The target is a DUF6455 domain-containing protein from Yoonia sediminilitoris.

Target sequence: MKPMGEPRKHYWQVLKMANATGTPLQAAFEDGDLGSADFADLITKCQRCPQPEKCSVILDRVRKLPDTPDFCPNRETYARLRRQA

Starting antibody Fv, numbered sequentially along each chain: VH: EVKLLESGGGLVQPGGSQKLSCAASGFKFRFFIESWVRQAPGKGLEWIGEIILDNLFINYTPSLKDKFIISRDNAKNTLYLQMSKVRSEDTALYYCARQVALDTIYWGQGTTLTVSS VL: DIVMTQAAFSNPVTLGTSASISCRSSKSLIEDDGYVSLYWYLQKPGQSPQLLIYQGSKRASGVPDRFSSSGSGTDFTLRISRVEAEDVGVYYCAQDLDSYRTFGGGTKLEIK

Co-folded model of the target and the binder:
Amino acid sequence: MKPMGEPRKHYWQVLKMANATGTPLQAAFEDGDLGSADFADLITKCQRCPQPEKCSVILDRVRKLPDTPDFCPNRETYARLRRQA
Amino acid sequence: EVKLLESGGGLVQPGGSQKLSCAASGFKFRFFIESWVRQAPGKGLEWIGEIILDNLFINYTPSLKDKFIISRDNAKNTLYLQMSKVRSEDTALYYCARQVALDTIYWGQGTTLTVSS
Amino acid sequence: DIVMTQAAFSNPVTLGTSASISCRSSKSLIEDDGYVSLYWYLQKPGQSPQLLIYQGSKRASGVPDRFSSSGSGTDFTLRISRVEAEDVGVYYCAQDLDSYRTFGGGTKLEIK
């Protein structure tokens, strides 16, 4: 049985991935394009990430990614937020 | 620039209630992690709790959970710490903190709560 | 609960020399994904705390490279090279592995 990660840790993982992919997370939240429940959903999905070790390695090694990795459960949401920006 | 200002301290009677405030300027509270930390006279730092995303994620030190309620008013950009059944051991300097990045935390100057003996 | 243990005082140091401050946790702070849940804070006399080190060994914004942290899961050391007068204060280690954070008792840096 694999425990879910802590919300605080995954809050930062969500922000790191958004920054690495050029996803304007803070602006979207402040503008209303991403509500509080939607942001919490990003965190909750990240807590259930199938490859959290791989995600951490990638984000520690690179500052920029051309796109969100295929394993990331938030991939579609990040892409949508980039298009709406 | 980000500034945090705690208020609402002062003298309270044992068994009473008090509500501390932390007004912020600069970045809006809703996006960032906000927390309360206290320091009794001559003692070290004690983490009380944190709030993330409009009450969706609120965490407390387990032994303090029944004593404190953390909330915030996003329209006023103000974080609150509601205390109940205060005792002499609650006498402390109370700080609010806002973490805006992994490497950056802003702290207020603190507000002193004194519980009369 | 995770207990963070520090000595209350460091060995006194001469300005310009190195200081080391130890911290021990009751549980490993290294997670399966390599995340290190260790933080260091400085509280200078009469001031609010300030972040020095996050995620094990990463320096916070504006912290000079003479501050470093190393460790082995449960035993951590903050090293300050070329100690300056402004480094005087109480140094706290802290964990954020749990849903709540725990500070160590703090170590006061003393200068001869």

All structures and changes in binding described here come from computation, not experiment.

The first design combines heavy L102P with light D33Y, and the predicted effect is negative. Heavy L102 lies against target W12 and K16, whereas the shorter proline reaches only W12. The light-chain tyrosine touches target M4 and E53 but gives up the aspartate's salt bridge to K9. Either loss could matter, and the starting sequence remains the working design.

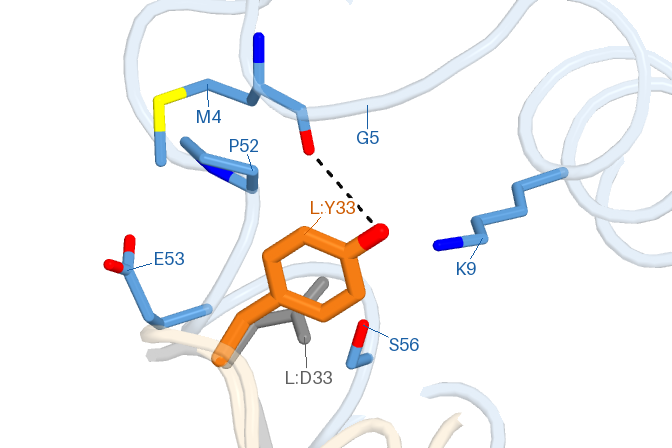
Light D33Y near target K9, P52 and E53, with the old side chain gray, the new one orange and target residues blue. Here and below, any dashes link polar atoms that lie close in one sampled model; only those that persist from model to model count as bonds in the text.

Light D98N with light R101Y leaves predicted binding about the same. Light D98 only grazes the target, so there is little to lose. The tyrosine keeps light R101's contact with target R8 while removing a like charge. That sounds helpful, but the pair brings no net gain and is not kept.

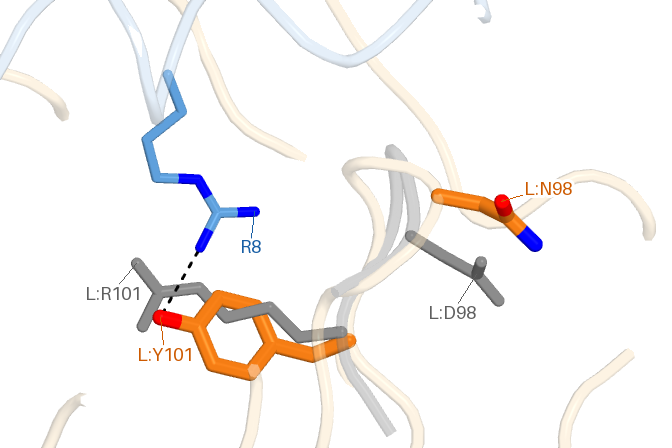
Light R101Y and D98N, shown with target R8.

With heavy R30N and heavy L102F, the antibody is less likely to bind, by the model. In CDR-H1, the arginine rests on target F29 and hydrogen-bonds to S36; asparagine trades both for contact with Q26. Phenylalanine, like proline before it, keeps target W12 but misses K16, which hints that leucine's shape suits this spot in CDR-H3.

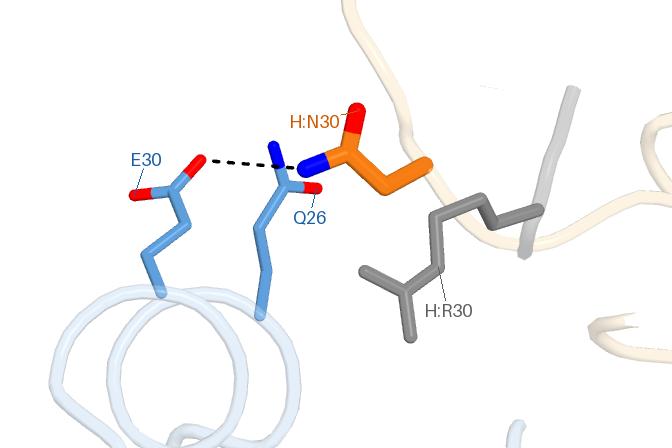
Heavy R30N beside target Q26 and E30, with the old binder overlaid on the new pose.

Heavy F27L, F31L and F57N together are inferior by the score. Heavy position 27 makes no lasting contact either way. Heavy F31, however, fills a largely hydrophobic patch formed by target L15, L25, Q26, F29 and F39, and leucine no longer reaches L15 or L25. Asparagine at heavy 57 also abandons target A40 and I43 and only brushes P7. Reduced nonpolar packing is the likely cost.

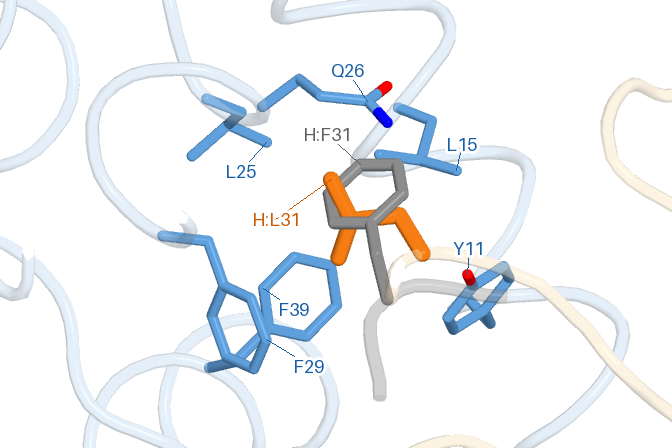
Heavy F31L among target Y11, L15, L25, Q26, F29 and F39.

The design carrying heavy R30K and light S99H is predicted to bind worse. Lysine preserves the charge but not the arginine's contacts, merely skimming target Q26 and E30. The histidine packs against target E6 and hydrogen-bonds to it, while the serine's backbone bond to R8 disappears. The new contacts apparently fail to make up for the old.

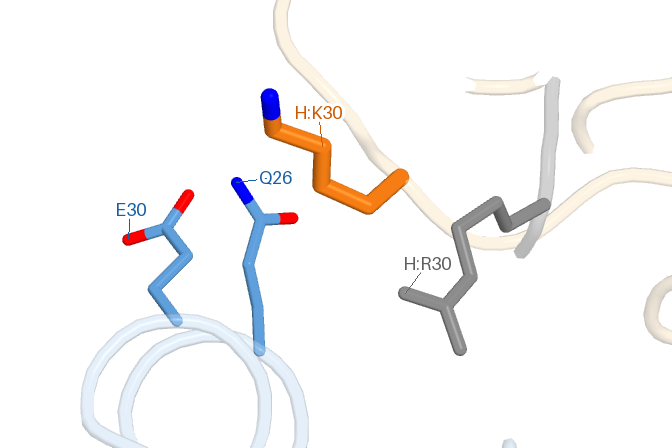
Heavy R30K near target Q26 and E30, with the old binder superposed on the new pose.

For heavy F31S with heavy A101V, the predicted effect is negative. Serine retains the backbone bond to target Y11, still touches F29 and F39, and hydrogen-bonds to Q26, but leaves L15 and L25 behind. Heavy 101 only grazes target W12 as either residue. I suspect the missing ring, since a small polar group is a poor substitute in a greasy patch.

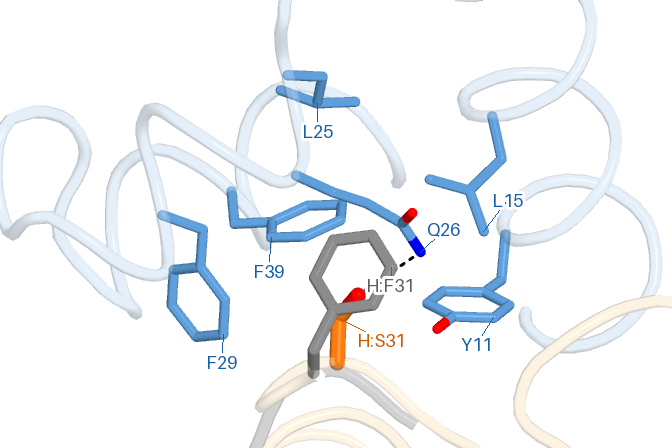
Heavy F31S with target Y11, L15, L25, Q26, F29 and F39.

Combining heavy F57H, light E31D and light S99R gives a design that is inferior by the score. The light-chain positions keep their interactions, a salt bridge to target K9 and a backbone bond to R8, although the new arginine adds positive charge near both. The more polar histidine holds target P7 but loses A40 and I43, a plausible contributor.

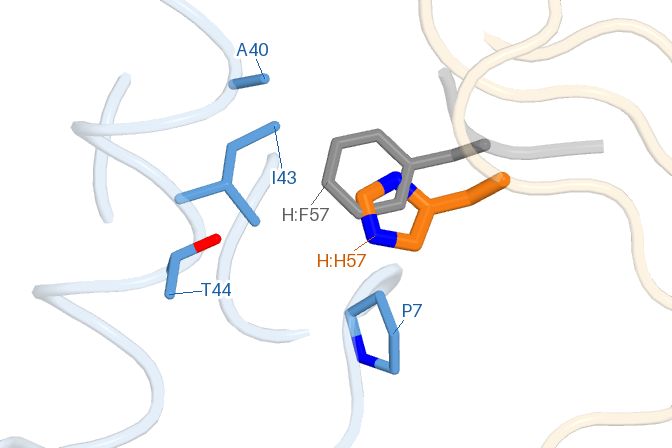
Heavy F57H beside target P7, A40, I43 and T44.

Heavy D54R with light D33Y is predicted to bind better. In CDR-H2, the aspartate's hydrogen bond to target S36 gives way to arginine packing on F29, where its long side chain can cover the ring. Heavy R30 shifts from target F29 and S36 to a salt bridge with E30. The light-chain tyrosine again forfeits the K9 bridge, this time lying against target P52 and E53. It also appeared in the first design, so its value may depend on its partner. Both mutations enter the working design.

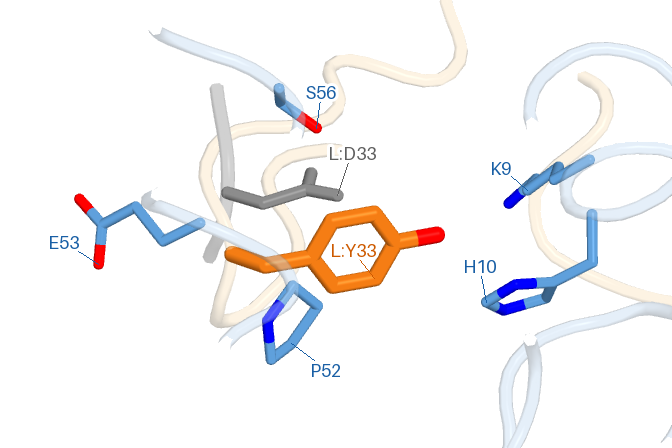
Light D33Y among target K9, H10, P52, E53 and S56.

Heavy L102P, light Y33D and light S99I make the new working design less likely to bind, by the model. Restoring the aspartate recovers its bridge to target K9, but light S37, D96 and L97 lose their hydrogen bonds to that lysine. The isoleucine's backbone bonds to both target E6 and R8. Proline once more drops target K16, a recurring suspect, though never tested alone.

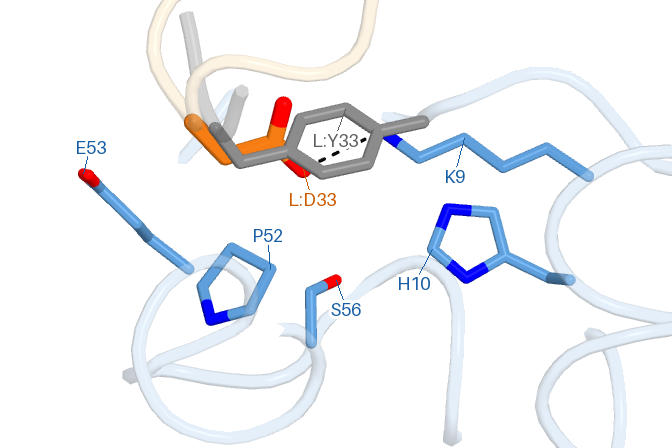
Light Y33D with target K9, H10, P52, E53 and S56.

The predicted effect of heavy A101S with light S99A is neutral. Heavy 101 stays at the fringe of target W12. Light 99 binds target R8 through its backbone, which alanine does too, so the serine hydroxyl seems dispensable. The working design is unchanged.

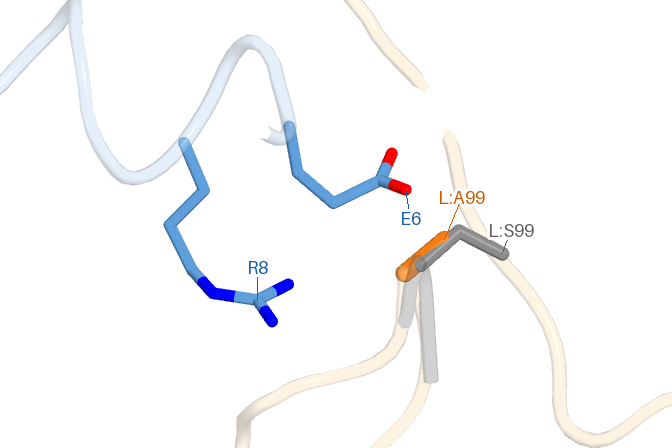
Light S99A next to target E6 and R8.

Heavy R30L, heavy N55L and light S37D give a design that is superior by the score. Leucine at heavy 30 surrenders the salt bridge to target E30, yet still packs on Q26 and E30 and adds a backbone bond to Q26. Heavy N55 had no persistent contact, whereas leucine there nestles against target Y11, F39, A40 and I43. Light D37 turns a hydrogen bond with target K9 into a salt bridge. Added hydrophobic burial and charge pairing are both credible explanations, and all three mutations are carried forward.

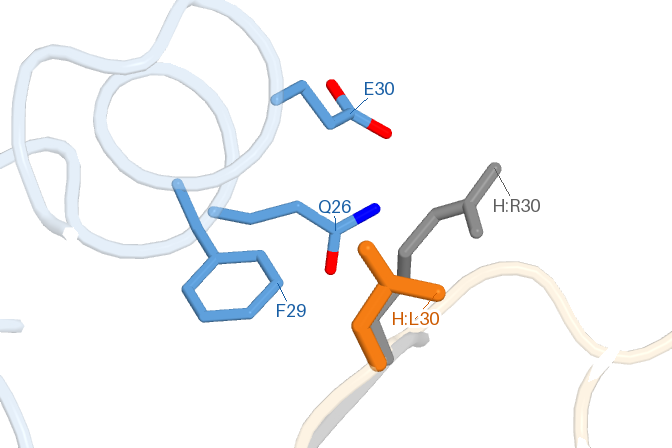
Heavy R30L alongside target Q26, F29 and E30.

On this background, heavy F31I with light D32R is predicted to bind worse. Isoleucine keeps most of the hydrophobic patch, exchanging target Q26 for Y11, but heavy L53 loses its backbone bond to Y11. The arginine settles on target P52, which the aspartate only brushed. The contacts offer no clear explanation; a branched side chain may fit less snugly than a flat ring.

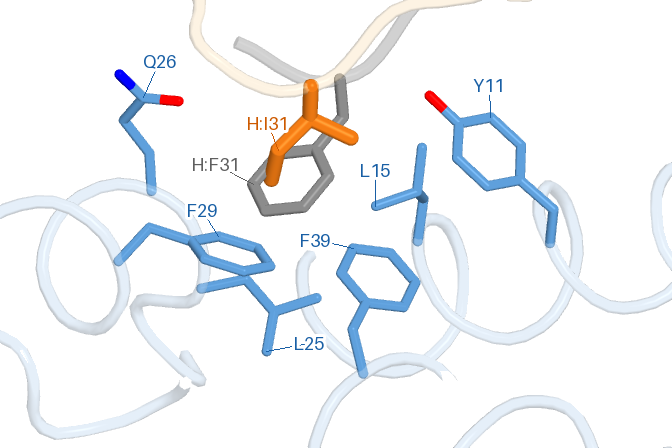
Heavy F31I surrounded by target Y11, L15, L25, Q26, F29 and F39.

Heavy A101R, light Y35D and light R101Y have a negative predicted effect. Light Y35 by now hydrogen-bonds to target K16 and D60 and packs on S56 and D60. Aspartate loses all of this and puts a negative charge beside D60, the likeliest source of trouble. The heavy-chain arginine hardly engages target W12, while light Y101 gains packing and a hydrogen bond with R8.

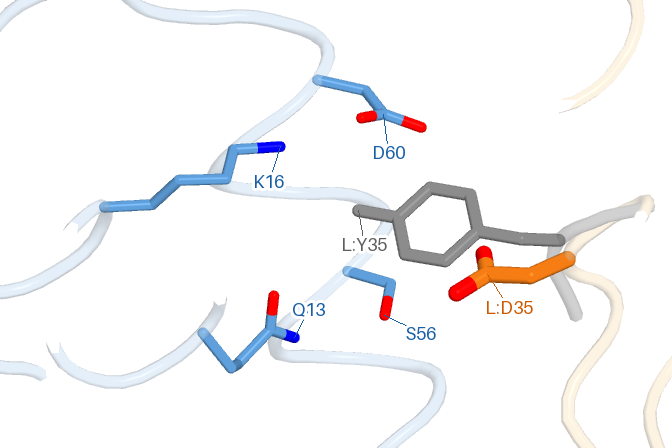
Light Y35D near target Q13, K16, S56 and D60.

With light E31D, Y33E and R101Y, the design is about as likely to bind as before, by the model. Glutamate keeps the tyrosine's hydrogen bonds to target H10 and S56 but sheds its packing on K9, Q13, P52 and S56. Meanwhile light D31 forms a salt bridge to target K9 that E31 no longer made, and light Y101 again bonds to R8. Gains and losses may cancel, and the working design stands.

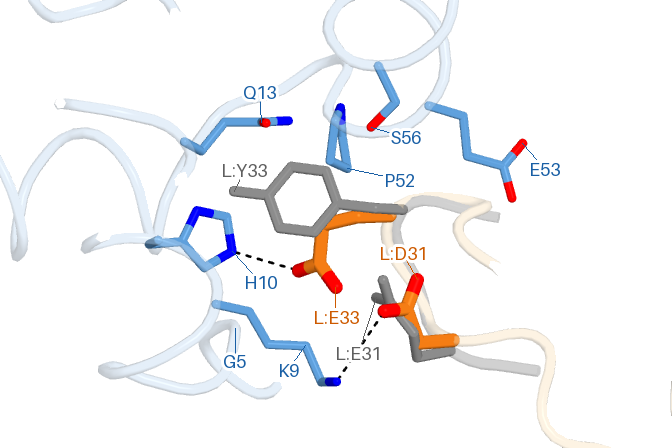
Light Y33E and E31D with target residues including K9, H10, Q13, P52 and S56.

Heavy F29L with heavy F31L is inferior by the score. Leucine at heavy 29 makes firmer contact with target Q26, but leucine at heavy 31 retains only target F29 and F39, losing L15, L25 and Q26. Backbone bonds from heavy K28 to target Q26 and heavy L53 to target Y11 also vanish. Again the patch appears underfilled.

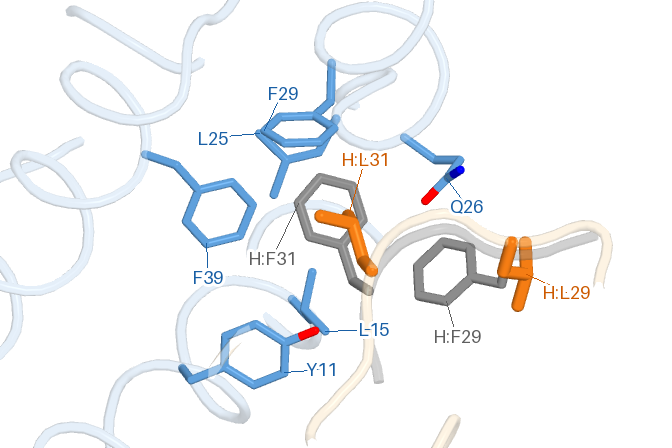
Heavy F31L and F29L with target Y11, L15, L25, Q26, F29 and F39.

The best design therefore carries heavy R30L, D54R and N55L with light D33Y and S37D. It is predicted to bind far better than the start, and its interface is modelled with confidence.

Final sequence: VH: EVKLLESGGGLVQPGGSQKLSCAASGFKFLFFIESWVRQAPGKGLEWIGEIILRLLFINYTPSLKDKFIISRDNAKNTLYLQMSKVRSEDTALYYCARQVALDTIYWGQGTTLTVSS VL: DIVMTQAAFSNPVTLGTSASISCRSSKSLIEDYGYVDLYWYLQKPGQSPQLLIYQGSKRASGVPDRFSSSGSGTDFTLRISRVEAEDVGVYYCAQDLDSYRTFGGGTKLEIK

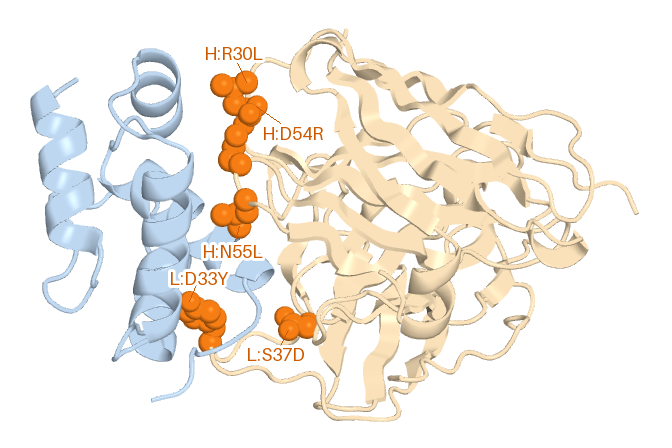
The final complex, with the target pale blue, the binder pale orange and side chains that differ from the start as orange spheres.

The predictions favor a heavy chain that covers the target's hydrophobic surface, although mutations always came in groups and individual credit is inferred. That means phenylalanine at heavy 31 for target L15, L25, F29 and F39, leucine at heavy 55 for Y11, F39, A40 and I43, and leucine at heavy 102 for W12 and K16. Arginine at heavy 54 lies on target F29 and F39, and leucine suits heavy 30 beside Q26.

Target R8 and K9 call for acidic partners, supplied by heavy E50, light D37 and light D96, along with backbone hydrogen bonds from CDR-L3. Tyrosines at light 33 and 35 combine packing with hydrogen bonds, the first around target H10 and S56, the second at K16 and D60. Light 33 and light 101 seem to allow some variation.

The changes to avoid, by these predictions, are smaller side chains at heavy 31, proline or phenylalanine at heavy 102, an acid facing target D60 and, at least before heavy L55 is in place, polar replacements for heavy F57.